Fitting a nanobody to an acidic face of ThiS

How does a binder cover greasy side chains that are surrounded by acids? This site on ThiS, a sulfur carrier protein from Victivallales, mixes valines and isoleucines with glutamates and ends in a glycine-rich tail. The first favor shelter from water, the second need water or polar partners, and the tail offers little besides backbone.

The target sequence: MEILWNGVPREISGGITVAEFLAACGMKPEAVVVELNDEITGAEELCRRLNAGDRLNAFRIVAGG

The starting nanobody: QVQLQESGGGLVQAGGSLRLSCAVSGITASSANVYWYRQAPGKQRELVAIIRSDGSTAYADSAKGRFTISRDNTKNTVYLQMDNLKPEDTAVYYCNARYDGRNYWGQGTQVTVSS

A model of the two together, with the target as the first chain:
Amino acid sequence: MEILWNGVPREISGGITVAEFLAACGMKPEAVVVELNDEITGAEELCRRLNAGDRLNAFRIVAGG
Amino acid sequence: QVQLQESGGGLVQAGGSLRLSCAVSGITASSANVYWYRQAPGKQRELVAIIRSDGSTAYADSAKGRFTISRDNTKNTVYLQMDNLKPEDTAVYYCNARYDGRNYWGQGTQVTVSS
Repeated sequence: MEILWNGVPREISGGITVAEFLAACGMKPEAVVVELNDEITGAEELCRRLNAGDRLNAFRIVAGG
Repeated sequence: QVQLQESGGGLVQAGGSLRLSCAVSGITASSANVYWYRQAPGKQRELVAIIRSDGSTAYADSAKGRFTISRDNTKNTVYLQMDNLKPEDTAVYYCNARYDGRNYWGQGTQVTVSS
């Protein structure tokens, strides 16, 4: 299936979750802000399975100091 | 109903400073995570800074060291202090509050940094 990953088409395995996809991309959830379909997500959305046509963005963050 | 209103944008020369305000109504700002985003013409919007309900902050790499997010609970307002501004900081700046699983967006304030 295909999603838009940071605005670019990306082929993924069917049935994977947001958390699994981010881990496969080498991203830790605490190091990013995740948007799914134009909404900032919380921890409860990370176990949601990705669907074809989903728009997923992740923005890297560094702690304020 | 939750509403966010940005203000404080304008025209500033490179190297200058601006403070943006995000006035929050309908909820207590300290009960939400509040984000600043920006969108330059023809570009995808991008995260700038976060202040969480517990007061912790985080920044995009492009903002770290130049921008400071803060909250004044007596005014129910979140600020973005922007220092050492560069032309590439030119964008419409939006605040977002994430509260009770929902996202609320303001309408944006224009920041223009001239060389």

Every structure and binding outcome here was computed, and none was measured. Residues are numbered sequentially along each chain, not by an antibody convention. A script chose the mutations, and each variant was built on and compared with the best design so far, the incumbent.

The first variant paired I50L in CDR2 with R98Y in CDR3, and the predicted binding verdict was favorable. R98 had formed a salt bridge with target E44. The tyrosine hydrogen-bonded to E44 and the G42 backbone instead, while lying against target I40, a plausible fit for a ring with a polar tip. L50 kept target I61 but lost V33. Both mutations were carried forward, with the credit undivided.

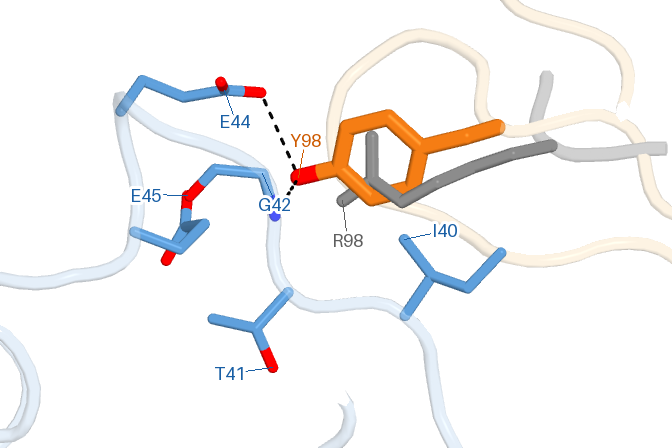
R98Y beside target I40, G42, E44 and E45, with the old side chain gray, the new one orange and target residues blue. The close-ups each come from a single predicted structure, whose polar contacts are dashed; the discussion ignores those that don't recur across predictions.

Carrying Y59I in CDR2, the nanobody was predicted to bind more weakly than the incumbent. The backbone hydrogen bond to target V62 survived, but the ring's contact with G64 went, as did a bond from binder K64 to target A63. New backbone bonds nearby apparently did not compensate. A flat ring may suit a glycine better than a branched side chain does.

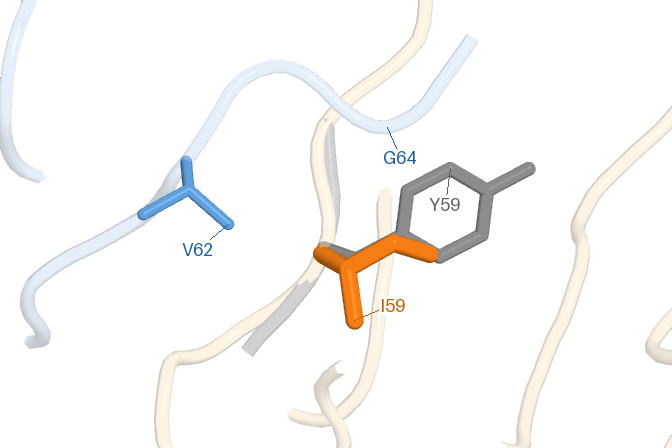
Y59I with target V62 and G64.

D100R with G101R in CDR3 gave a predicted better binder, and both were kept. Where glycine had only grazed target E44, R101 made a salt bridge to it and reached E45, which also gained a hydrogen bond from binder Y98. Position 100 had no lasting contact before or after, though trading an acid for a base may have helped near so many glutamates.

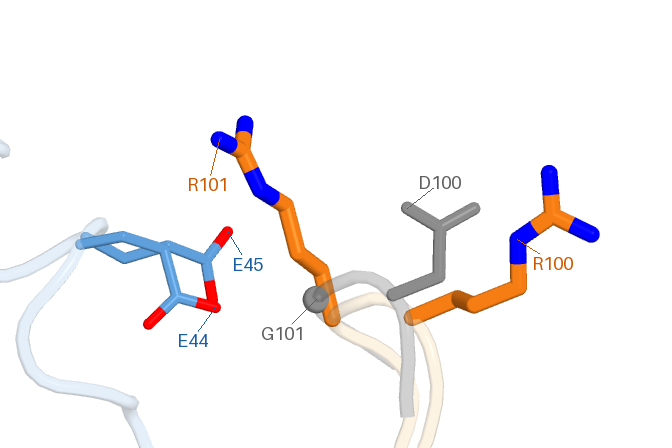
G101R and D100R with target E44 and E45.

Where R101N was made, predicted affinity was preserved, and the incumbent stayed. Asparagine still lay against target E44 and E45, replacing the salt bridge with a hydrogen bond to E45, while binder Y98 lost its own bond to E45. A positive charge at 101 therefore seemed dispensable.

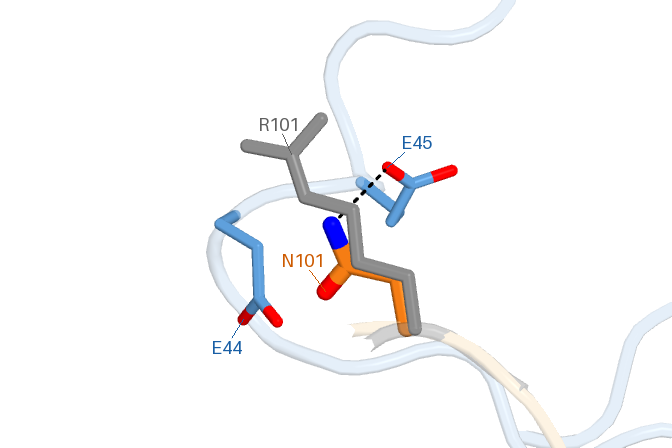
R101N with target E44 and E45.

For N103K in CDR3, the predicted verdict was strongly unfavorable. N103 had nestled against target E39 and I40 and hydrogen-bonded to the I40 backbone. With lysine, the complex could not be modelled reliably. A short amide probably fitted this spot in a way that a long cation could not, even beside a glutamate.

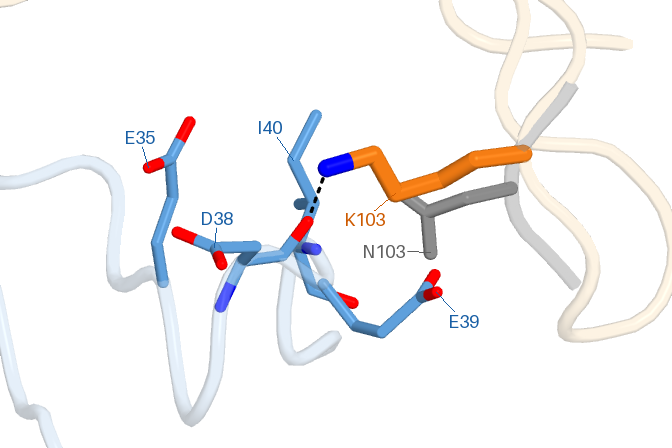
N103K with target E35, D38, E39 and I40.

With R52Y in CDR2 and N103R, the model pointed to a weaker binder. Position 52 only brushed target I61 either way. R103 found a salt bridge with target E35 but gave up E39 and the I40 backbone bond, while binder Y35 lost V33 and Y37 lost I40. The new charge pairing may have come at the expense of hydrophobic fit, though R52Y could have contributed.

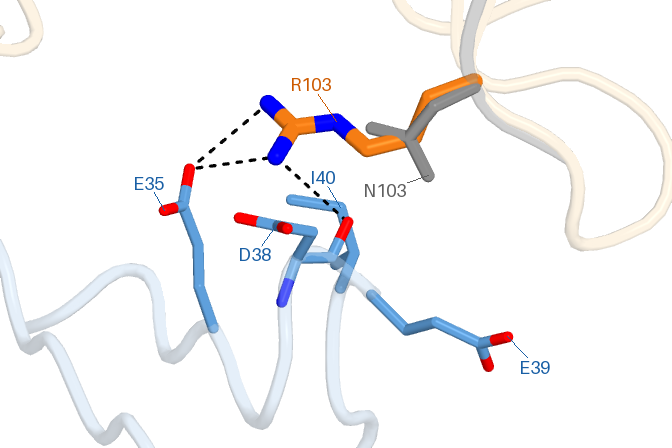
N103R with target E35, D38, E39 and I40, the old binder laid onto the new pose.

Y35D in CDR1 together with Y98S made for a far poorer predicted binder. Y35 had covered target V33 and I40, which aspartate hardly reached. Serine lost the tyrosine's hydrogen bonds to target G42, E44 and E45, and binder Y37 let go of E35. Removing both rings probably uncovered much of the hydrophobic patch.

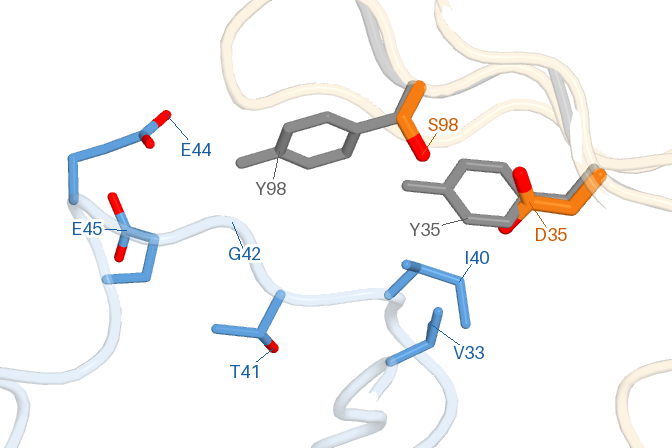
Y98S and Y35D with target V33, I40, G42, E44 and E45.

With T57E in CDR2, computed affinity held steady, and threonine stayed. Both residues hydrogen-bonded to target G64 backbone to backbone, which would explain why the side chain mattered little.

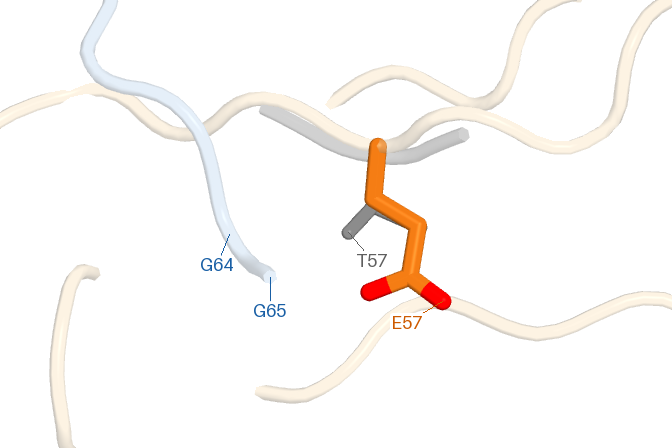
T57E with target G64 and G65.

The modelled verdict on Y35W plus R101Y was strongly unfavorable. No trustworthy arrangement emerged to replace the contacts of Y35 with target V33 and I40, or those of R101 with E44 and E45. Tryptophan may have been too bulky, but the tyrosine at 101 could equally have been responsible.

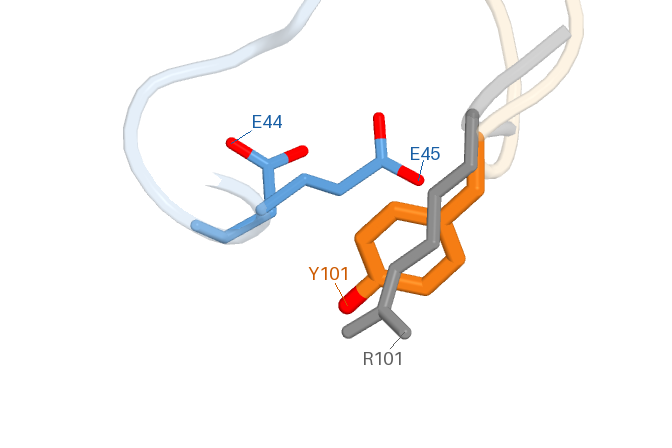
R101Y with target E44 and E45.

Carrying T57Y, the design was predicted to bind no differently from the incumbent, which remained. The backbone bond to target G64 persisted and the ring settled against G64 and G65. Extra contact at the tip of the tail apparently bought little.

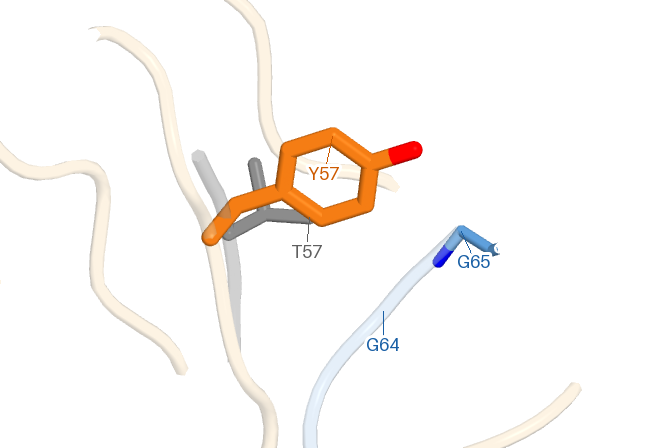
T57Y with target G64 and G65.

Y35L yielded a predicted poorer binder. Leucine still touched target V33 and I40, and binder Y98 lost its bond to E45. That loss had been harmless with R101N, so the contacts alone did not explain the drop. Perhaps leucine filled the space less well than a flat ring.

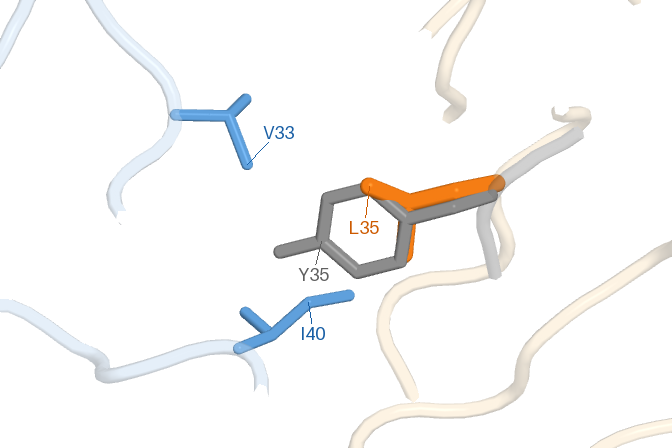
Y35L with target V33 and I40.

Where Y35A was made, expected affinity fell sharply, and no dependable pose was found. A methyl group could presumably cover little of target V33 and I40. As a lone mutation, this showed how heavily the prediction depended on the side chain at 35.

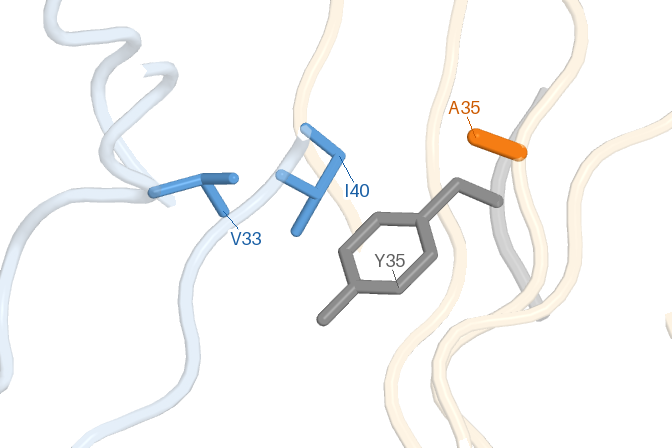
Y35A with target V33 and I40.

For Y35F, the predicted verdict was neutral, and tyrosine was retained. Phenylalanine kept the contacts with target V33 and I40, although binder Y98 again lost its bond to E45. The ring seemed to be what counted, with the hydroxyl optional.

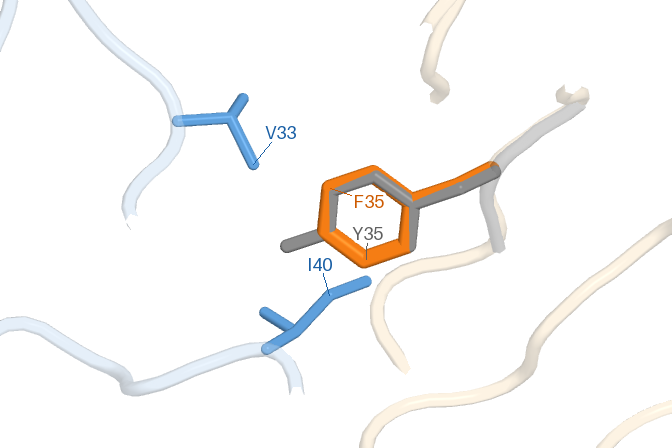
Y35F with target V33 and I40.

With N96P at the base of CDR3, the nanobody was predicted to bind more strongly, and it became the incumbent. Both residues touched target I40, but binder Y98 now also leaned on T41 and E45. Proline may have offered isoleucine a less polar neighbor, or restrained the loop in a shape that seated Y98 better.

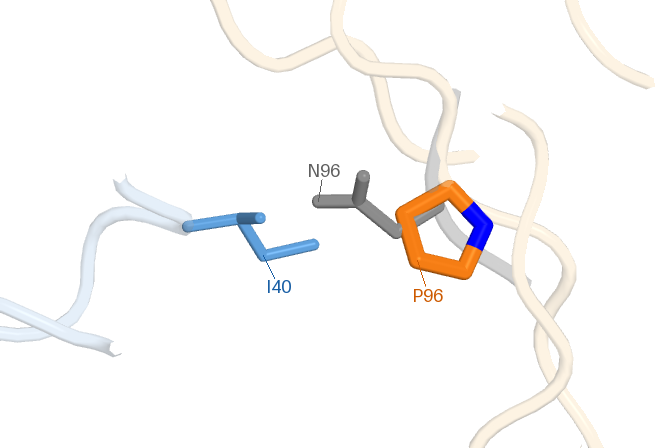
N96P with target I40.

Y35D combined with L50M produced a much poorer predicted binder, with no credible docked structure. In the incumbent, Y35 covered target V33 and I40, and L50, back in touch with V33, also met I61. Putting a carboxylate against hydrocarbon seemed the likelier problem, but methionine's effect was not isolated.

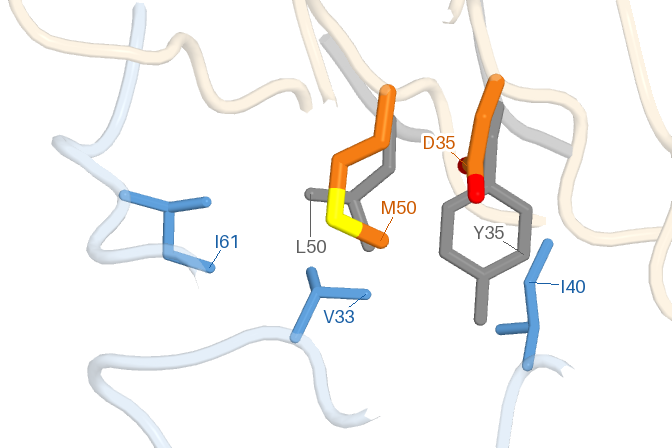
L50M and Y35D with target V33, I40 and I61.

When Y35D came with A58P in CDR2, modelled affinity dropped steeply, and the pose was again too uncertain to read. A58 had rested against target I61, between binder residues that bonded to the tail's backbone. Proline might have distorted that stretch, though losing the ring at 35 could have been enough.

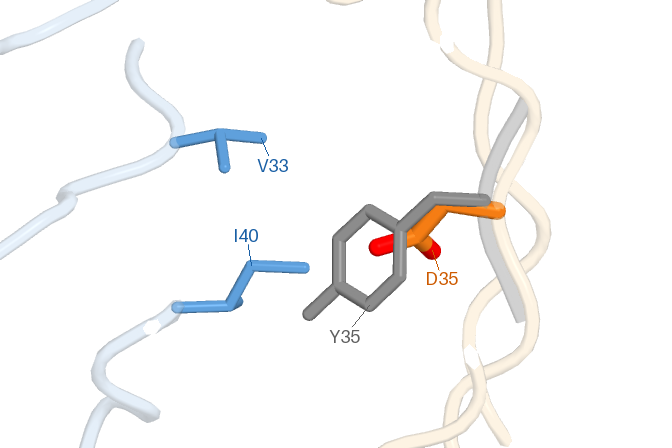
Y35D with target V33 and I40, the variant laid onto the earlier design's pose.

For Y35N with Y59F, the predicted verdict was unfavorable. F59 preserved both the backbone bond to target V62 and the contact with G64, whereas N35 lost V33 and only skimmed I40. That pointed to position 35 as the probable cause.

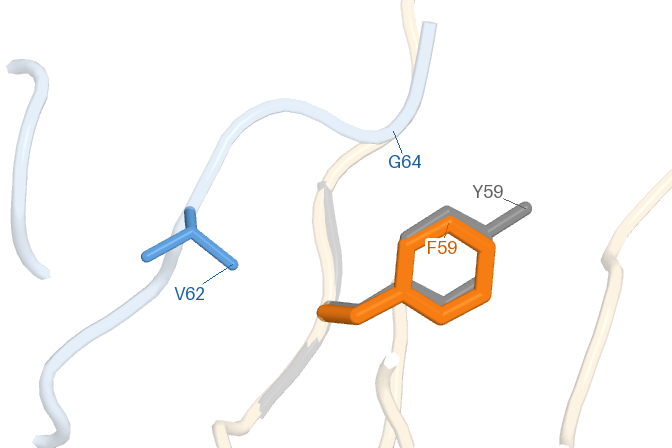
Y59F with target V62 and G64.

The best design overall carried I50L, N96P, R98Y, D100R and G101R. It was predicted to bind far better than the start, with a confidently modelled interface.

Its sequence: QVQLQESGGGLVQAGGSLRLSCAVSGITASSANVYWYRQAPGKQRELVALIRSDGSTAYADSAKGRFTISRDNTKNTVYLQMDNLKPEDTAVYYCPAYYRRRNYWGQGTQVTVSS

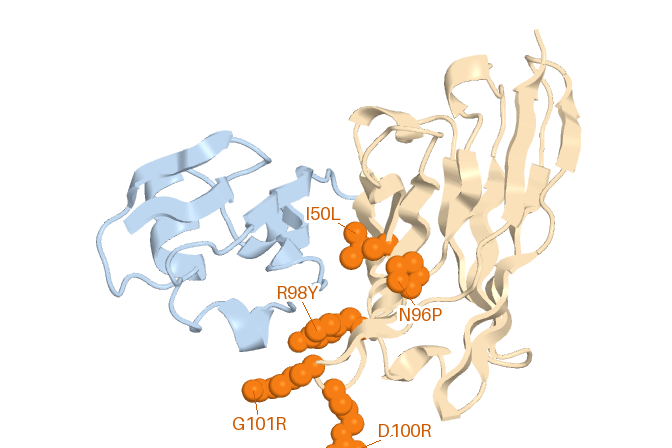
The whole final complex, with the target pale blue, the binder pale orange and side chains that differ from the start as orange spheres.

For this target, the predictions favor covering the hydrophobic patch first. Binder position 35 wants tyrosine or phenylalanine over target V33 and I40, and smaller residues there are best avoided. Framework Y37 and L47, together with L50 and A58, extend the cover to target F59 and I61, with Y37 also hydrogen-bonding to E35. Proline is favored at 96, beside I40.

Along the acidic edge, the favored design uses Y98 to join packing with hydrogen bonds to target G42, E44 and E45. Arginine or asparagine serves at 101, and the R101 salt bridge was absent from the final model. Position 103 is best left as asparagine, bonded to the I40 backbone, since variants with a long cation there fared worse despite the nearby acids.

At the target's tail, the predictions favor keeping the backbone pairing through binder positions 57 and 59. The side chain at 57 can vary, while 59 appears to prefer an aromatic ring against target G64 over a branched isoleucine.